# A nanobody at the strand edge of an ArsR family regulator

The starting design is a 126-residue nanobody (VHH) that lays its CDR3 loop along a β-strand of its target, a bacterial ArsR family transcriptional regulator. Every structure and binding effect described here is computed, not measured.

Target sequence: MRFDELIHQPTRLRIMAYLRGLGTEAQVEFGTLQKALELTEGNLSRHLSKLEEAGYVAIEKGYSGKRPRTWIRLTGTGADAFDRHLAALEALAQQARSQRAPTENRSREETHEDR

Starting binder: EVQLLESGGGLVQAGDSLRLSCAASGRTFRNYFMGWFRQAPGKEREFVAAINWSGSRTYYADSVKGRFTISRDNAKNTVYLQMNSLKPEDTAIYYCAAIRDVAIRRYREAEQYNYWGQGTQVTVSS

Folding the sequences together gives this model.
């Protein structure tokens, strides 16, 4: 199992999870992302720069009227990296559950469980 | 707050090209994320193409990718849709639309667009 060290940092994990939930065809304005994650401007900007350097996010600067605005989206590369990281976490969780109850449930029996 | 007016529709034969224009009125056209949608009779309105405010990024539905090109001229407050290699399946009313002042943009979703033109008919005969 291999985790992505860039994504596994708590703040970047939260950023990537939020953006993954929006999908790669959605863009979020910087201030909206900042408020949703309860981050300072400097903290968010620093982590976004690291994610952009890795190619995981794309940052687009523009305007609303004369006001500068910044927009963030998840790239396809970032989505794939996050999905692999999440799969690694899920595999670890599944392994822990299997060690406690080492057999899958059946039945049909099952169940009568199947009740 | 912005008004959109499409033009350039018409009747053409399969394989022909056609260019649609969308003239925008308003003070801050360059601030709008713009899109084209189309609606055939009895069908839901579907996404065709979108372009960001500067024109540096464009997006296309799979069904038109490689055949249609969206562009914009901010000096003329106009968005264009160049449609090449037209097919009968492209027959629809084509709508120009704009997004402004949303925190999250989902450019394929018609519900995200605040402003719409009246539409222009494109008919492609075999």

Numbering is sequential along each chain and follows no antibody scheme. The backbones of binder Ala103 and Arg105 hydrogen-bond to those of target Glu29 and Gln27, while binder Ile104 rests on target Leu22 and Val28. Binder Arg108 forms a salt bridge with target Glu25. From CDR2, binder Trp53 lies against target Gly62 and Trp71.

Each variant is made from, and compared with, the best design so far, called the parent.

## Around target Leu22 and Gln27

If the binder is given p.Tyr59Arg, it will likely bind the target worse. The parent's tyrosine hydrogen-bonds to target Gln27, whereas the variant cannot be placed reliably. A flexible, charged arginine may be a poor substitute for a hydroxyl held on a rigid ring.

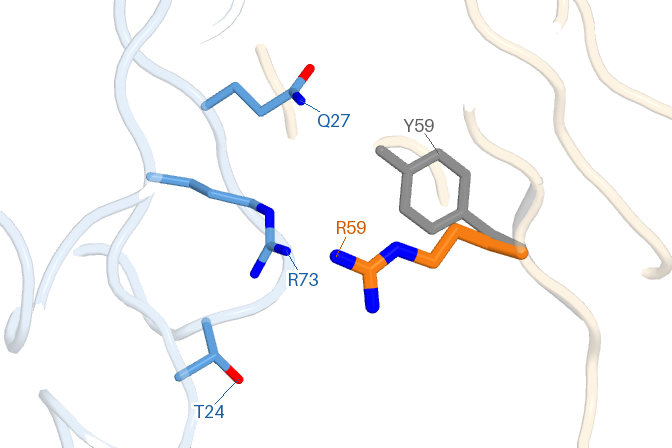
The p.Tyr59Arg variant is overlaid on the parent's pose, with the old side chain gray, the new one orange, and target Thr24, Gln27 and Arg73 blue. The close-ups each come from a single predicted structure, whose polar contacts are dashed; only those that persist from model to model count as bonds in the text.

Incorporating p.Arg106Phe is predicted to reduce affinity. Binder Arg106 lies against target Ala26 and hydrogen-bonds to the backbone of target Leu22. A phenyl ring cannot supply that bond, which may explain the loss, but no dependable pose emerges to check this.

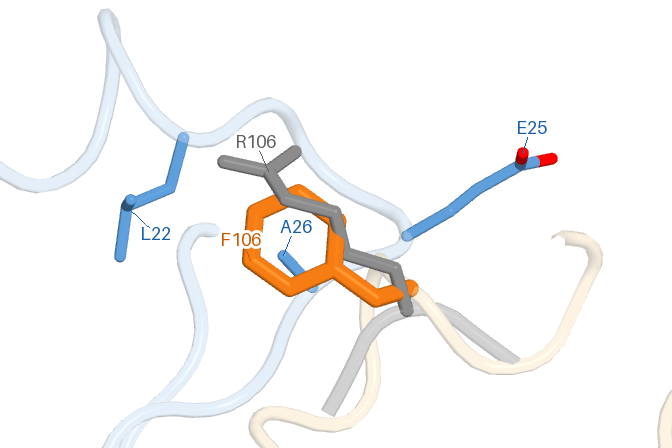
The p.Arg106Phe variant is overlaid on the parent's pose beside target Leu22, Glu25 and Ala26.

In the model, p.Arg105Asn renders the binder less sticky toward the target. Besides pairing through its backbone, the arginine hydrogen-bonds to target Gln27 and lies across both that residue and target Trp71. Asparagine may cover this surface poorly, although the variant's placement is uncertain.

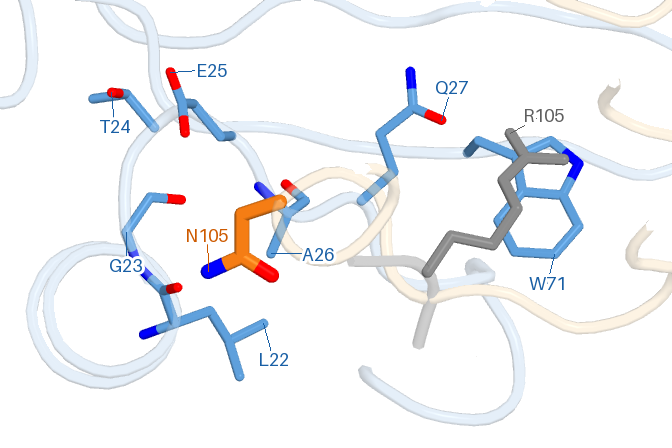
The p.Arg105Asn variant is superimposed on the parent near target Ala26, Gln27 and Trp71.

The mutation p.Arg106Asn is expected to make the binder less potent at binding the target. No clear pose results; asparagine is plausibly too short to reach the backbone of target Leu22 as arginine does. The starting design remains the parent.

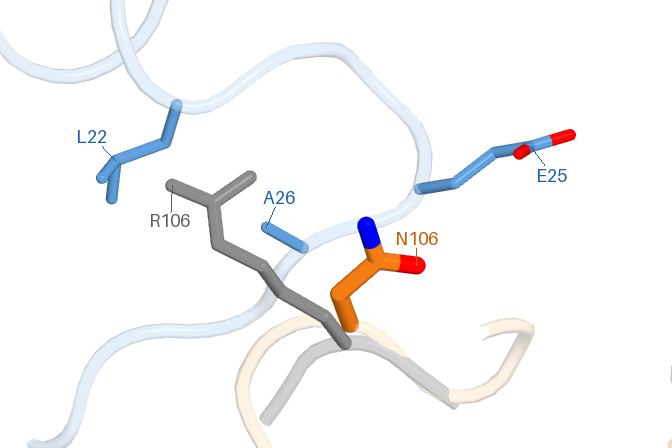
The p.Arg106Asn variant is superimposed on the parent near target Leu22, Glu25 and Ala26.

Given p.Tyr59Ile, p.Arg105Val and p.Arg106Phe together, the binder will likely bind far better, and this variant becomes the parent. Binder Ile59 trades the hydrogen bond to target Gln27 for packing against target Glu25. Binder Val105 loses the side-chain bond to target Gln27 but keeps the backbone pairing and the contact with Gln27 and Trp71. Binder Phe106 covers target Leu22 and Ala26.

Elsewhere, binder Phe33 meets target Trp71, binder Arg57 reaches target Arg73 and the Thr24 backbone, and binder Tyr107 leaves target Glu25. Valine's preference for strands may steady the pairing while phenylalanine buries nonpolar surface. No single mutation can take the credit, and since p.Arg106Phe alone is unfavorable, its effect appears to depend on its neighbors.

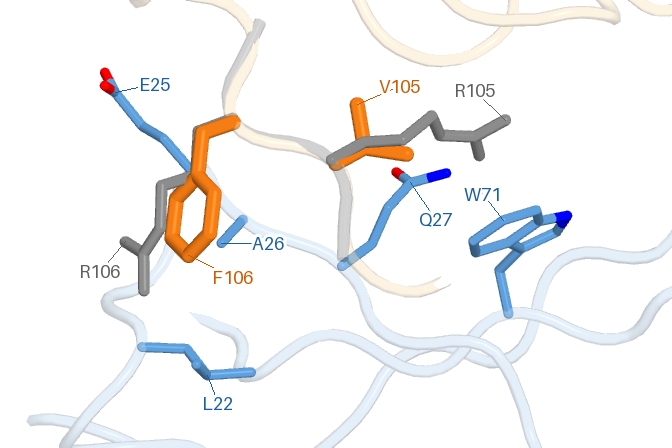
The mutations p.Arg105Val and p.Arg106Phe appear with target Leu22, Ala26, Gln27 and Trp71.

Incorporating p.Val105Gln is predicted to reduce affinity sharply. The parent's valine pairs with target Gln27 and touches target Trp71, but the variant finds no convincing placement. As with asparagine earlier, a polar amide seems ill suited to this position.

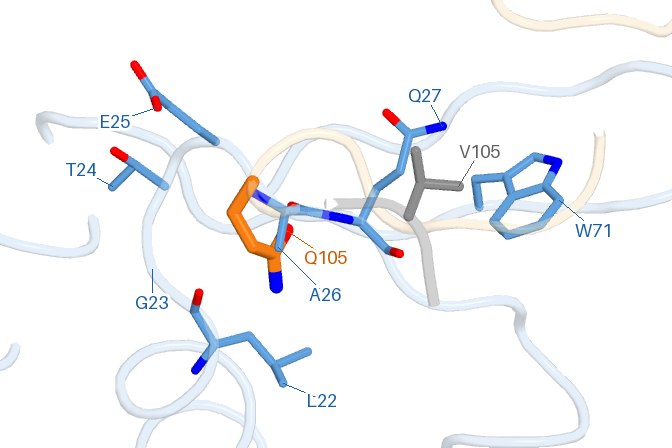
The p.Val105Gln variant is overlaid on the parent's pose beside target Ala26, Gln27 and Trp71.

## The paired strand and its flanks

As modelled, p.Arg57Val, p.Tyr107Phe and p.Arg108Ser render the binder less sticky. In the parent, these positions engage target Thr24 and Arg73, Gln27, and Glu25, respectively. The variant docks differently, with binder Val57 on target Asp83 and Arg84, the binder Phe107 backbone bonded to target Glu90, and binder Ser108 bonded to target Glu90 and Gln94. Removing polar anchors, including the salt bridge, may weaken its preference for the original site.

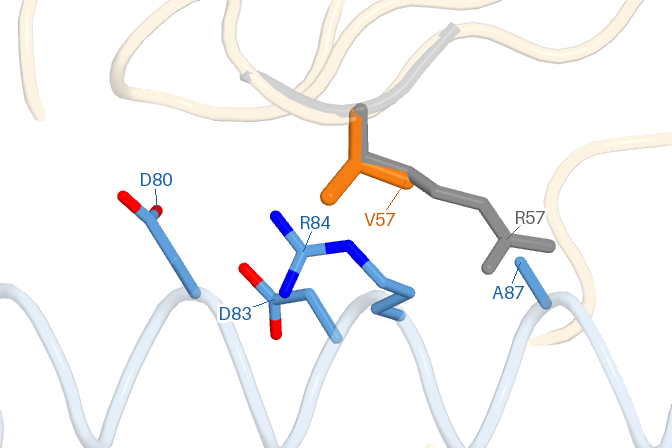
The mutation p.Arg57Val appears near target Asp80, Asp83, Arg84 and Ala87, with the parent overlaid on the variant's pose.

The mutation p.Ala103Val leaves predicted binding potency about the same and is not carried forward. Either residue pairs with the backbone of target Glu29 and touches target Thr32, so the added bulk finds no new partner. Binder Asp101 loses a hydrogen bond to target Ser64, and binder Arg108 loses its packing against target Glu25.

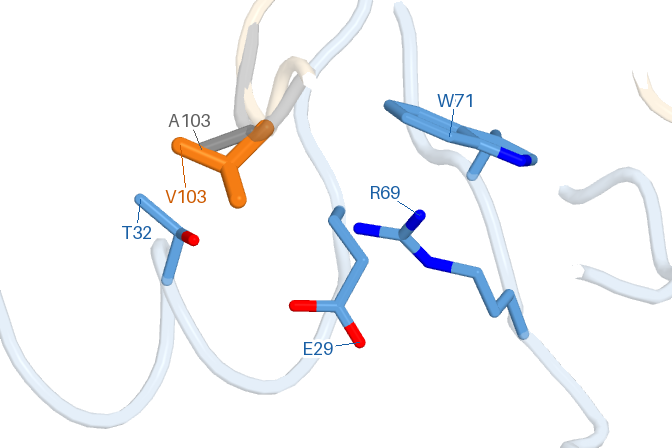
The mutation p.Ala103Val appears with target Glu29, Thr32, Arg69 and Trp71.

If the binder receives p.Asn31Thr, p.Ile104Leu and p.Tyr107His, it will likely bind far worse. In the parent, binder Asn31 touches target Tyr63, Ile104 fits against target Leu22 and Val28, and Tyr107 hydrogen-bonds to target Gln27. The variant has no trustworthy pose. Leucine's different branching could spoil the nonpolar fit, but the three effects cannot be separated.

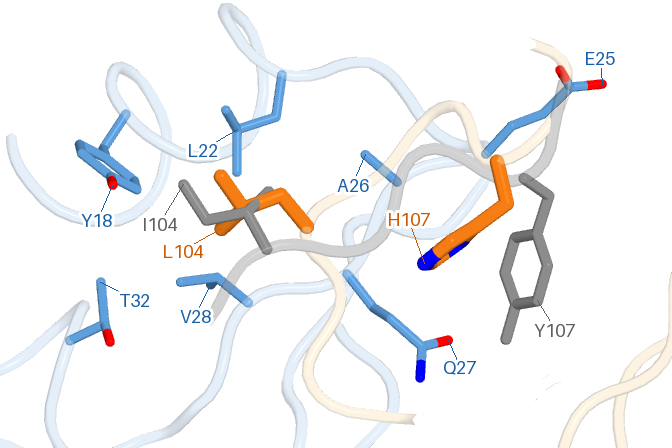
The mutations p.Ile104Leu and p.Tyr107His are overlaid on the parent's pose near target Leu22, Gln27 and Val28.

Incorporating p.Phe33Trp, p.Arg57Ser and p.Tyr107Thr is expected to lower affinity greatly. Binder position 33 exchanges target Trp71 for packing and a hydrogen bond at target Gln27, and binder Ser56 gains a bond to target Glu60. However, the binder's shorter Ser57 and Thr107 scarcely reach the target, forfeiting bonds to its Thr24 and Gln27, and binder Val105 stops packing against Gln27. The gains apparently fail to cover these losses.

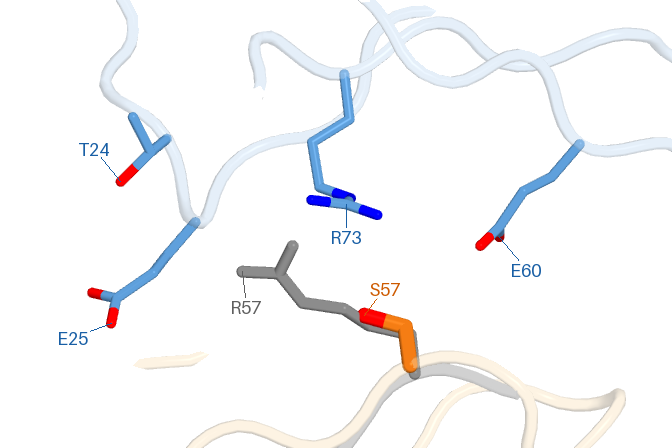
The mutation p.Arg57Ser appears with target Thr24, Glu25, Glu60 and Arg73.

In the model, p.Ala103Gln renders the binder stickier, and this variant becomes the parent. Glutamine keeps alanine's backbone pairing with target Glu29 and its contact with target Thr32. Meanwhile, binder Asn52 loses a hydrogen bond to target Glu60, and binder Val105 loses its packing against target Gln27. The contacts do not explain the improvement.

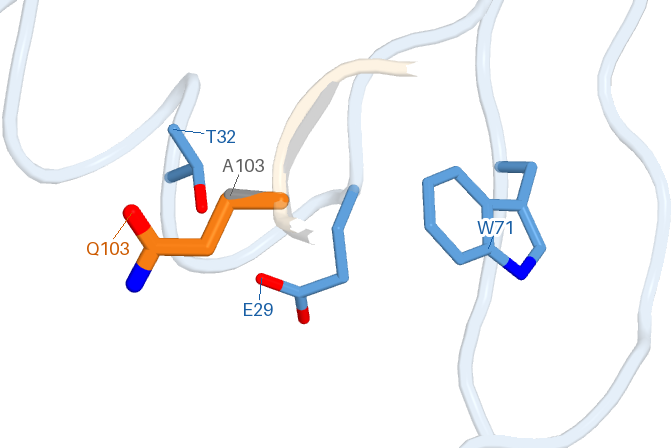
The mutation p.Ala103Gln appears with target Glu29, Thr32 and Trp71.

## From target Ser64 across Trp71 to Gln27

Together, p.Asn52Gln, p.Arg100Trp and p.Asp101Leu are predicted to make the binder far less potent at binding. Binder Gln52 hydrogen-bonds to target Gln27 and rests on target Glu60, both of which asparagine only grazes. Binder Phe33 and Val105 also gain packing against Gln27, while binder Asn31 loses its bond to the backbone of target Gly65. Binder positions 100 and 101 still only brush target Ser64, so the cost may lie in leaving large nonpolar groups unburied.

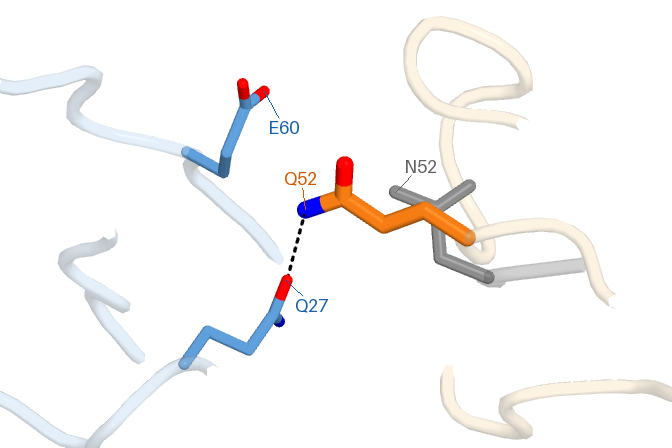
The mutation p.Asn52Gln appears with target Gln27 and Glu60.

If given p.Phe33Ile, p.Gln103Asn and p.Tyr107Ala, the binder will likely bind far worse. The parent's residues contact target Trp71, Glu29 and Thr32, and Gln27, respectively, whereas the variant's position is unresolved. Losing both ring and hydroxyl at binder position 107 is a plausible cause, though not an isolated one.

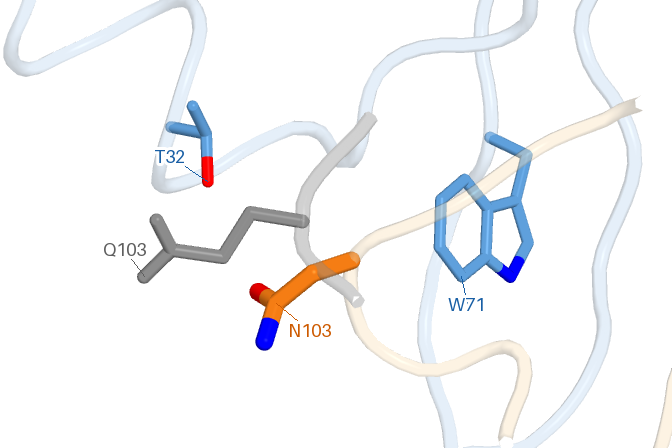
The mutation p.Gln103Asn is overlaid on the parent's pose near target Thr32 and Trp71.

Incorporating p.Tyr107Phe reduces the computed affinity. The ring still lies against target Gln27, but the hydrogen bond to it disappears with the hydroxyl. Although binder Asn52 regains its bond to target Glu60, this evidently does not compensate. Because only an oxygen is removed, the comparison points to the hydroxyl as a useful part of the interface.

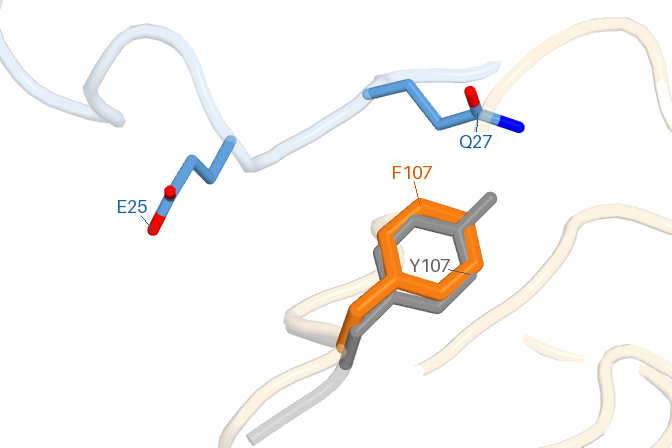
The mutation p.Tyr107Phe appears with target Glu25 and Gln27.

As modelled, p.Arg30Asp, p.Phe33Ile and p.Arg57Lys render the binder stickier, and all three pass into the parent. Binder Asp30 just brushes target Tyr63, where arginine has no lasting contact, and binder Ile33 gives up target Trp71. Binder Lys57 loses the bond to target Thr24 and stays against the similarly charged target Arg73. Binder Trp53 gains target Tyr63 as it leaves target Lys61. That shift or the reduced positive charge may help, but the contacts offer no clear explanation.

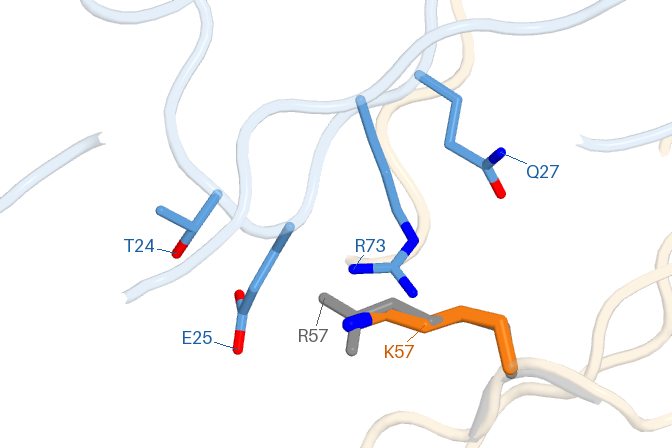
The mutation p.Arg57Lys appears with target Thr24, Glu25, Gln27 and Arg73.

The combination of p.Gln103Ala, p.Val105Asn and p.Phe106Leu is expected to make the binder far less potent at binding. In the parent, these positions pair with target Glu29 and Gln27 and cover target Thr32, Trp71, Leu22 and Ala26. The variant cannot be docked with any certainty. It undoes a favorable mutation, puts a poor strand former in the paired segment and removes an aromatic ring, any of which may contribute.

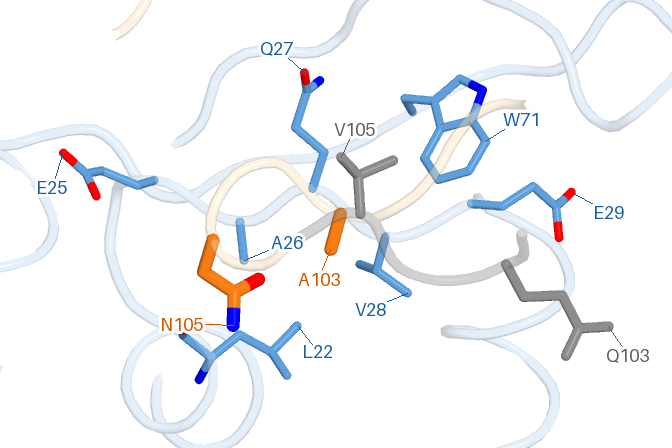
The mutations p.Gln103Ala and p.Val105Asn are overlaid on the parent's pose near target Gln27, Val28, Glu29 and Trp71.

## The interface as a whole

The best design carries p.Arg30Asp, p.Phe33Ile, p.Arg57Lys, p.Tyr59Ile, p.Ala103Gln, p.Arg105Val and p.Arg106Phe. It is predicted to bind far better than the starting design, and its interface is modelled with confidence.

Final binder: EVQLLESGGGLVQAGDSLRLSCAASGRTFDNYIMGWFRQAPGKEREFVAAINWSGSKTIYADSVKGRFTISRDNAKNTVYLQMNSLKPEDTAIYYCAAIRDVQIVFYREAEQYNYWGQGTQVTVSS

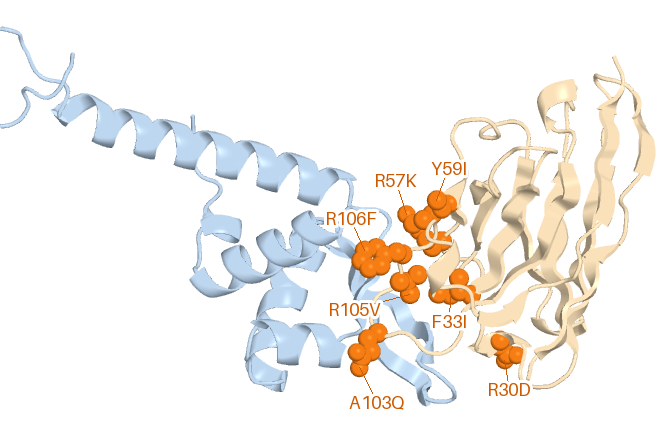
The whole final complex shows the target in pale blue and the binder in pale orange, with side chains that differ from the start as orange spheres.

The predictions favor a binder whose positions 103 and 105 pair, backbone to backbone, with target Glu29 and Gln27. Glutamine fares better than alanine or valine at binder position 103. The neighboring side chains are best nonpolar: binder Ile104 on target Leu22 and Val28, a β-branched Val105 on target Trp71, and an aromatic Phe106 on target Leu22 and Ala26. The last two are favored as a set with binder Ile59, which lies against target Glu25.

Around this core, the favored binder offers a Tyr107 hydroxyl to target Gln27, a positive Arg108 to target Glu25, and a broad Trp53 ring to target Gly62, Tyr63 and Trp71. Binder residues 100 to 102 hydrogen-bond to the target's Ser64 and Gly65.

The predictions discourage asparagine or glutamine at binder position 105, asparagine at 106, arginine at 59 and loss of the tyrosine at 107. Less certainly, they also weigh against bulky nonpolar residues at binder positions 100 and 101, where the target offers little surface to bury them.